Side-chain changes in a minibinder against a group II intron maturase domain

The target is a bacterial protein containing a group II intron maturase-specific domain, and the sequence shown may represent just one domain. Its site is largely helical and combines a hydrophobic patch near the C terminus with charged and polar residues.

Target sequence: MYWSHEAFQDFRHRLRELTGRSWGVSMAYRIRKLNEYIRGWIQYFGLSEYYRPLPELDAWLRQRLRMCFWKQWRYVRTKVRELLKLGTAKKTAILTALSRKGPWHLSRTLATQTGMTNQWLAESLGLVSIRALWIALHYPT

Starting binder sequence: PPLSPDDQEKVARYSRAAEAFDREHPDSSNKELAAYLRERFKGDAGPLFDFTMYLAIARVVRDRRNQ

This is the structural model for those sequences.
């Protein structure tokens, strides 16, 4: 069974809503809701053999979350402090936090990606991977 | 088919290890189970098996137990 194009577009739209900058919830709550939705969607549609878009969707989702964190860290001093806690080099953290570029652009920079790593998102925050769930469901034995 | 036969065998083997851990530690968190898998298989696993993969295996194993 294959998911329809419409089902996948609805999935992407819902993920965009759950990572919307105007939704004023904690990041922990947001990630819990993302995980619940992703798990439910993959369990319903995840027996499809079509998996090709999932790695790109995971990458996009992680960038959306980095953007949310960047916006939530309102002040330069907060951005620097949080990046330093996450292991970003001090000069890089300062230069990135002082940048006037938008949150989406900065979510793709070395500073935010070496600070808010894929490992940190998964290990510390519990973010699921859409592709990983699909794999685990398709190769059970 | 997205995975090599070697990676497919690893998913199956790690899932069986996750099932065994779940039986012995049913109250453990999914993060604890994922950390167990990461440590147990760190010398065996290839690049597919980061923490997100172990967490996914843990969640699928736990969801099946509750079915």
């Amino acid at each position: 069974m294959y998911w329809s194009h419409e089902a996948f577009q609805d999935f992407r739209h819902r993920l965009r809503e759950l990572t919307g900058r105007s939704w004023g919830v904690s990041m922990a709550y947001r990630i819990r809701k993302l995980n619940e939705y992703i798990r439910g969607w993959i369990q319903y549609f995840g027996l499809s053999e079509y998996y090709r878009p999932l790695p790109e969707l995971d990458a996009w989702l992680r960038q959306r979350l980095r953007m949310c964190f960047w916006k939530q860290w309102r002040y330069v001093r907060t951005k620097v402090r949080e990046l330093l806690k996450l292991g970003t080099a001090k000069k890089t953290a300062i230069l990135t936090a002082l940048s006037r570029k938008g949150p989406w652009h900065l979510s793709r920079t070395l500073a935010t990606q070496t600070g808010m790593t894929n490992q940190w998102l998964a290990e510390s925050l519990g973010l699921v991977s859409i592709r990983a769930l699909w794999i685990a469901l398709h190769y059970p034995t | 088919p997205p995975l090599s036969p070697d990676d497919q065998e690893k998913v199956a083997r790690y899932s069986r290890a996750a099932e065994a851990f779940d039986r012995e530690h049913p109250d453990s968190s999914n993060k604890e189970l994922a950390a167990y898998l990461r440590e147990r298989f760190k010398g065996d696993a290839g690049p597919l098996f980061d923490f997100t993969m172990y967490l996914a295996i843990a969640r699928v194993v736990r969801d099946r137990r509750n079915q």

The binder has 67 residues in three helices. Its third helix lies against target Ala132, Leu133, Ile135, Ala136 and Leu137 and passes target Arg39 and Gln43. The second helix reaches target Glu123 and Ser124, while the N-terminal loop and first helix meet target Tyr139.

The structures and binding effects described here are plausible, but all are computed rather than measured. Each variant is built from and compared with the reference, the best design up to that point.

1. Leucine in place of Lys31, in the binder's second helix, is predicted to leave binding about the same. The lysine donates a hydrogen bond to the backbone of target Ser124, whereas leucine only grazes target Ala122, Glu123 and Gly126. That bond appears to contribute little, and the starting design remains the reference.

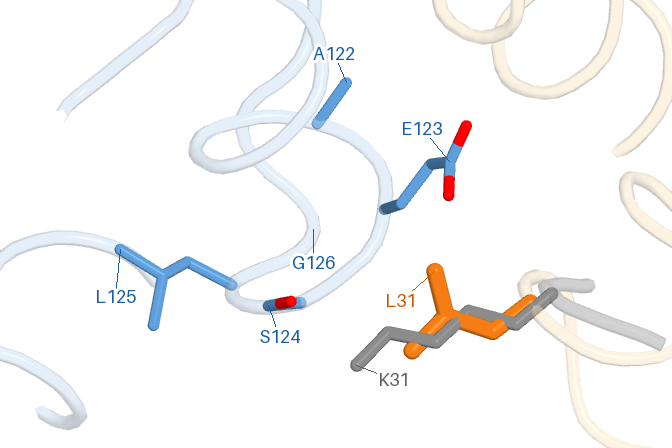
Leucine (orange) in place of binder Lys31 (gray), with target residues Ala122 to Gly126 in blue. Dashes in these pictures mark polar contacts in a single prediction; the text follows the consensus of the predictions, so the two can differ.

2. Asparagine in place of Val60, in the third helix, is predicted to weaken binding. Valine rests against target Ala136 and Leu137. Asparagine keeps the contact with Ala136 and hydrogen-bonds to its backbone, but loses Leu137. The polar bond seems a poor exchange for a well-fitted hydrophobic contact, and valine stays.

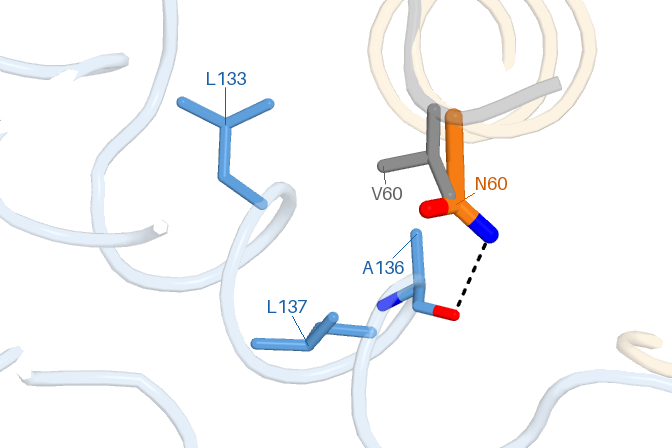
Asparagine in place of binder Val60, beside target Leu133, Ala136 and Leu137.

3. Glutamine in place of Leu3, methionine in place of Ser15 and arginine in place of Leu55 are together predicted to destabilize the complex severely. In the reference, Leu3 of the N-terminal loop lies against target Ile135 and Tyr139, Ser15 in the first helix has no lasting partner, and Leu55 in the third brushes target Ala122, Gly126 and Leu127. The variant cannot be placed reliably and is dropped. Making two hydrophobic positions polar may be responsible, but no change is tested alone.

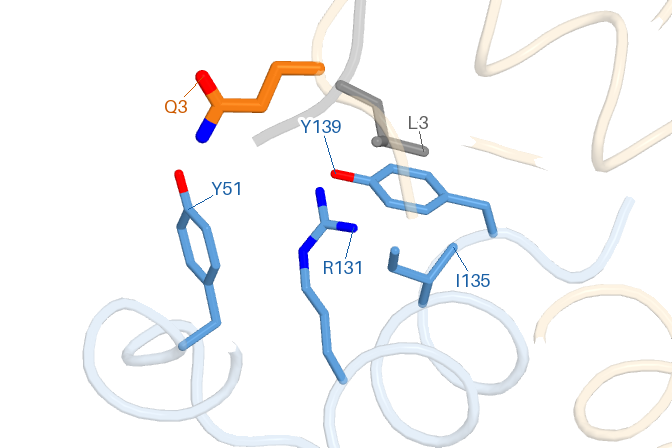
Glutamine in place of binder Leu3, overlaid on the reference pose near target Tyr51, Ile135 and Tyr139.

4. A variant with tryptophan in place of both Leu3 and Val11, and phenylalanine in place of Ala56, is inferior by the score. Trp3 adds a contact with target Tyr51, and Trp11, in the first helix, reaches target Ile135 and Ala136 and bonds to the Tyr139 backbone. In the third helix, Phe56 keeps target Ala132 but trades Leu133 for Ala122, Val128 and Ser129. The binder shifts, and its salt bridge to target Glu123 passes from Arg38 to Lys31. The combined bulk probably displaces the binder, and none of these changes is kept.

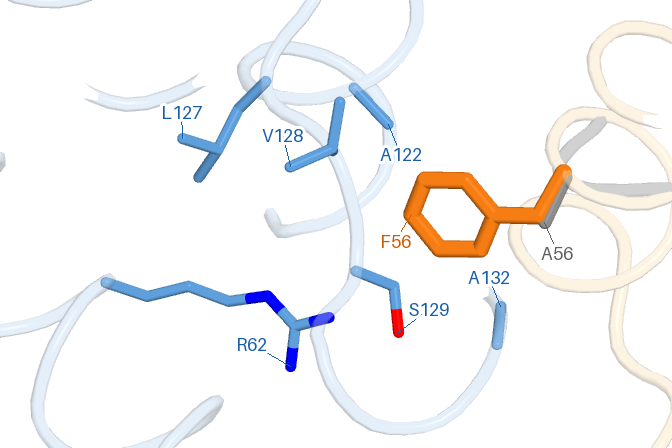
Phenylalanine in place of binder Ala56 near target Ala122, Val128, Ser129 and Ala132, with the old binder overlaid on the new pose.

5. Tyrosine in place of Arg64, late in the third helix, is predicted to impair binding greatly. The arginine only skims target Ala136, Leu137 and Pro140, and the variant has no dependable bound arrangement. Such light contacts do not explain so large a loss. Arginine is retained.

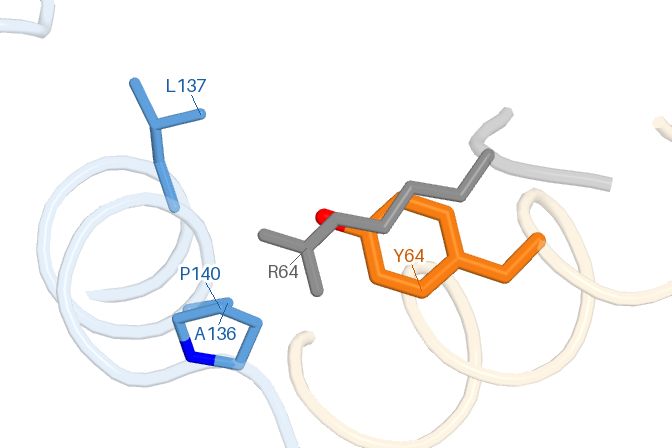
Tyrosine in place of binder Arg64, near target Ala136, Leu137 and Pro140.

6. Combining arginine in place of Gln8, glutamate in place of Leu55 and arginine in place of Asp63 is predicted to diminish binding. Arg8, in the first helix, still meets target Tyr139, while Glu55 scarcely reaches target Arg39. Arg63, in the third helix, keeps a hydrogen bond to target Gln43 but forfeits the salt bridge to Arg39, and binder contacts with target Ala122, Ser124 and Val128 also lapse. Reversing a charge beside Arg39 may contribute, although its effect is not isolated. The reference stands.

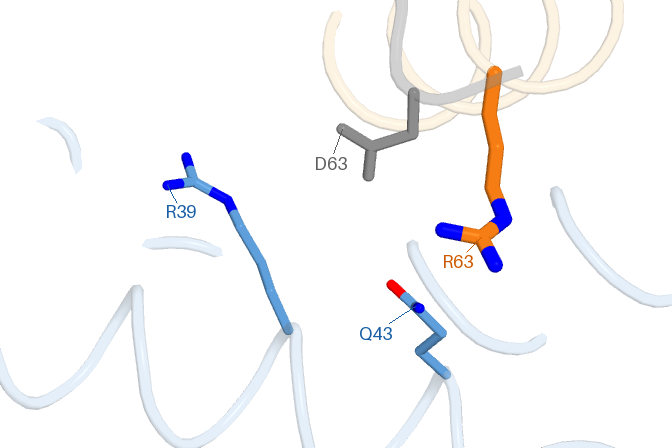
Arginine in place of binder Asp63, with target Arg39 and Gln43.

7. With leucine in place of Asp63, predicted binding is essentially unchanged. The salt bridge to target Arg39 and hydrogen bond to Gln43 give way to packing against Gln43, and binder Arg64 gains a hydrogen bond to the backbone of target Leu137. Either the aspartate's bonds matter little or the new contacts offset their loss. The change is not adopted.

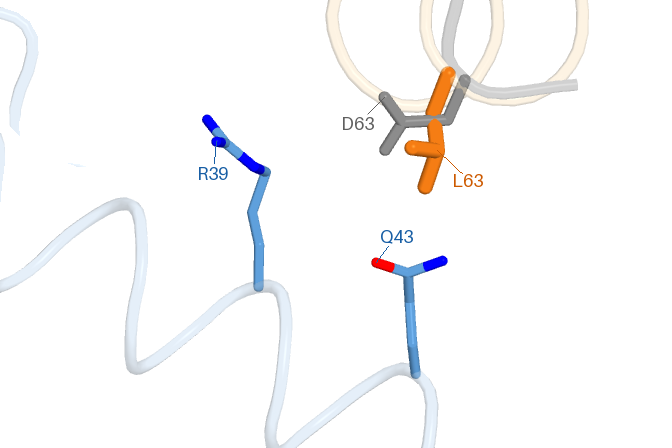
Leucine in place of binder Asp63, with target Arg39 and Gln43.

8. Lysine in place of Arg13 and glutamine in place of Arg59 are predicted to boost binding greatly. Position 13, in the first helix, has no persistent target contact in either form. Arg59, in the third helix, touches target Val128 but holds its positive charge close to that of target Arg39, whereas neutral glutamine settles against Arg39 and Leu133. Relief of repulsion is the likeliest explanation, though the two changes are not separated. Both enter the new reference.

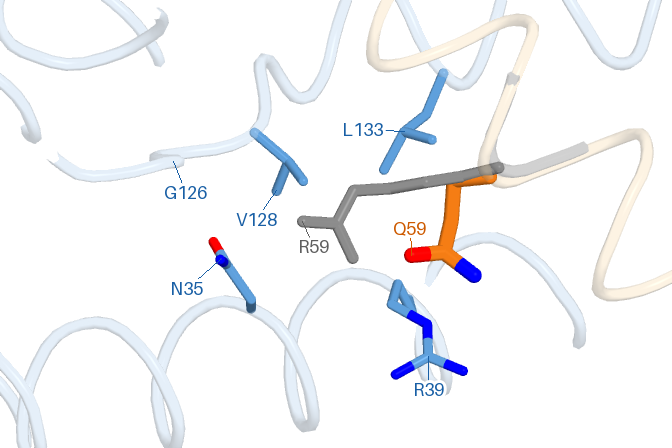
Glutamine in place of binder Arg59, among target Asn35, Arg39, Val128 and Leu133.

9. Aspartate in place of Glu19, tyrosine in place of Phe51 and valine in place of Ala56 are predicted to weaken binding sharply. Glu19, in the first helix, only grazes target Thr141. In the third, Phe51 lies against target Ala122 and Glu123, and Ala56 against Ala132 and Leu133. No trustworthy pose emerges, so crowding by the branched valine or the added hydroxyl remains a conjecture. The variant is set aside.

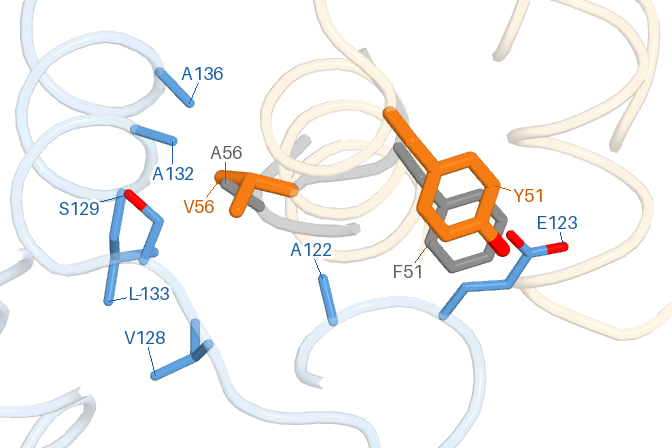
Valine in place of binder Ala56 and tyrosine in place of Phe51, near target Ala122, Glu123, Ala132 and Leu133.

10. Arginine in place of Glu19, alanine in place of Lys31 and leucine in place of Ala56 give a variant far inferior by the score. Its position on the target is uncertain, and it is discarded. Glu19 makes little contact, and the Lys31 hydrogen bond seems dispensable in variant 1. Suspicion therefore falls, without proof, on fitting leucine against target Ala132 and Leu133 where only a methyl group lies in the reference.

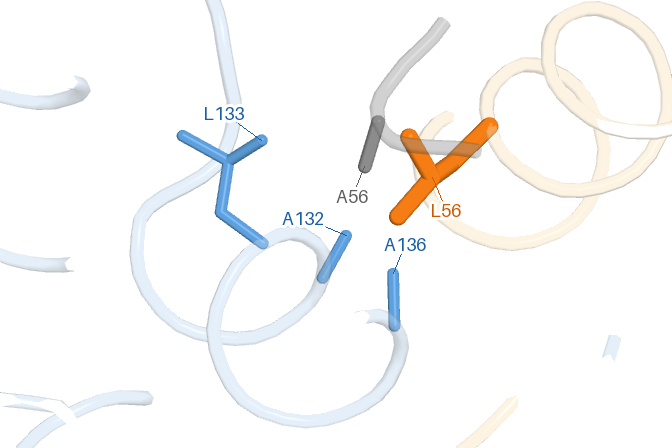
Leucine in place of binder Ala56, beside target Ala132, Leu133 and Ala136.

11. Leucine in place of Val60 is predicted to destabilize the complex substantially. Both side chains contact target Ala136 and Leu137, so the partners alone do not explain the result. Taken with variant 2, it suggests that this position needs valine's compact shape as well as its hydrophobicity. Valine again stays.

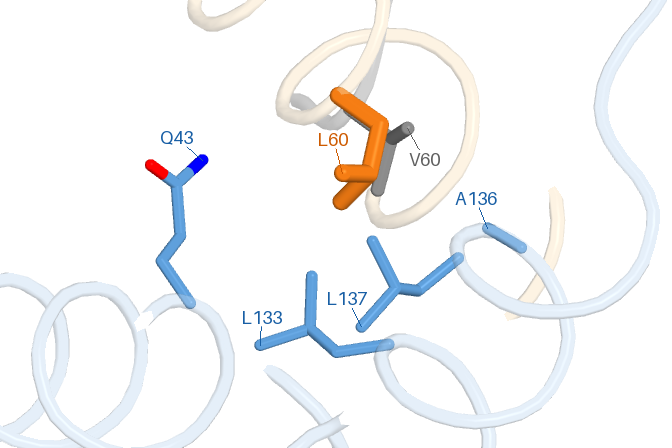
Leucine in place of binder Val60, with target Gln43, Leu133, Ala136 and Leu137.

12. Glutamine in place of Lys31, tyrosine in place of Arg38 and isoleucine in place of Ala56 are predicted to impair binding severely. The variant has no reliable pose and is not kept. Tyrosine cannot reproduce the salt bridge from Arg38, in the second helix, to target Glu123, and isoleucine may crowd target Ala132 and Leu133. Either could account for the loss.

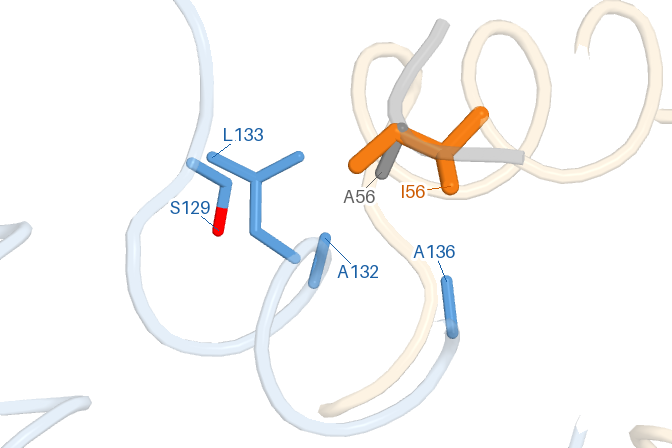
Isoleucine in place of binder Ala56, with target Ser129, Ala132, Leu133 and Ala136.

13. Tyrosine in place of Gln59 is predicted to strengthen binding. The side chain stays against target Arg39 and exchanges Leu133 for Val128, while binder Arg64 gains a hydrogen bond to the backbone of target Leu137. An uncharged aromatic ring plausibly suits both an arginine and a hydrophobic neighbor without restoring the repulsion. This variant becomes the reference.

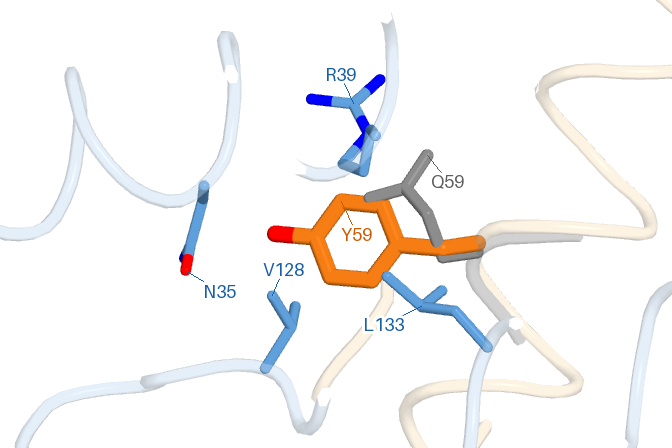
Tyrosine in place of binder Gln59, among target Asn35, Arg39, Val128 and Leu133.

14. Pairing asparagine in place of Ala56 with isoleucine in place of Arg64 is predicted to diminish binding greatly. The complex cannot be modelled with confidence. Asparagine would bring a larger, polar group to target Ala132 and Leu133, and isoleucine removes an arginine that now bonds to the target Leu137 backbone and rests on Pro140. Both may be costly, and neither is kept.

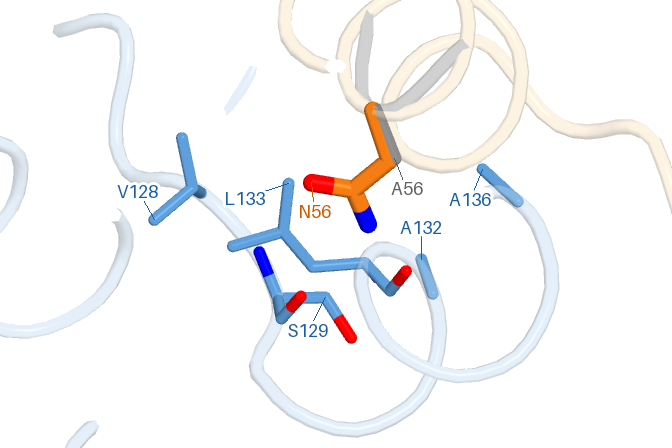
Asparagine in place of binder Ala56, overlaid on the reference pose near target Val128, Ala132 and Leu133.

15. Glutamine in place of Lys31, threonine in place of Asp50 and serine in place of Thr52 are predicted to improve binding. Position 31 gives up its bond to target Ser124 and lies against Gly126. Loop position 50 has no steady partner before or after. In the third helix, Thr52's packing against target Ala122 becomes light contact with Arg62, Ala122, Ser129 and Ala132. These small differences do not identify the cause, and all three changes pass into the reference.

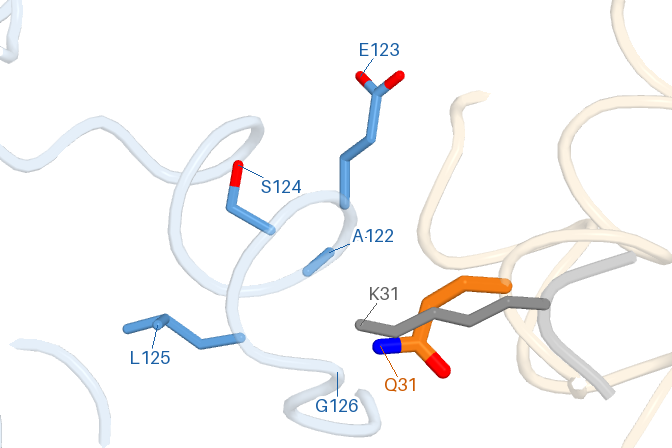
Glutamine in place of binder Lys31, beside target residues Ala122 to Gly126.

16. Proline in place of Gln8 is predicted to weaken binding. Proline still touches target Tyr139, but binder Leu3 no longer does. Its constrained backbone may disturb the first helix and the preceding loop, and glutamine is retained.

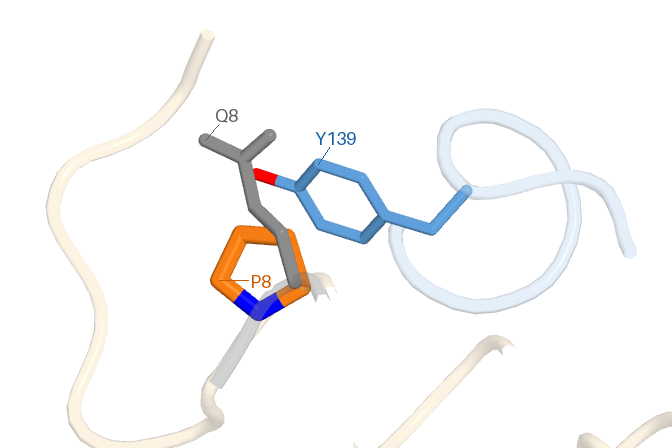
Proline in place of binder Gln8, beside target Tyr139.

The best design overall is variant 15, which carries Lys13, Gln31, Thr50, Ser52 and Tyr59. It is predicted to bind far better than the starting design, and its interface is modelled with confidence.

Final binder sequence: PPLSPDDQEKVAKYSRAAEAFDREHPDSSNQELAAYLRERFKGDAGPLFTFSMYLAIAYVVRDRRNQ

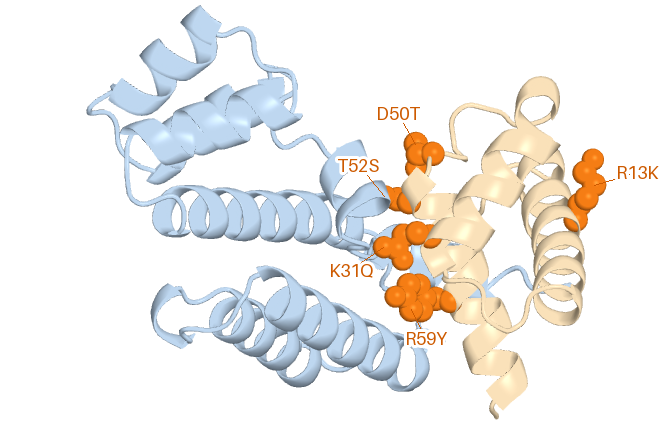
The final complex, with the target pale blue, the binder pale orange and the side chains that differ from the start as orange spheres.

The predictions favor a closely fitted third helix, with binder Met53, Ala56 and Val60 against the target's hydrophobic patch. Valine is preferred at 60 over both asparagine and leucine. Alanine is the safest choice at 56, since every larger residue tried accompanies a predicted loss, though always alongside other changes. At binder position 59, facing target Arg39, the predictions favor an uncharged side chain, with tyrosine the best tried.

Around this core, the favored design keeps Leu3, Gln8 and Val11 against target Tyr139, Phe51 against target Ala122 and Glu123, and Arg38 paired with that glutamate. It also keeps Arg64, whose apparent importance is unexplained, while binder positions 31 and 63 tolerate leucine. The predictions argue against positive charge beside target Arg39, added bulk or polarity over the hydrophobic patch, and proline at binder position 8.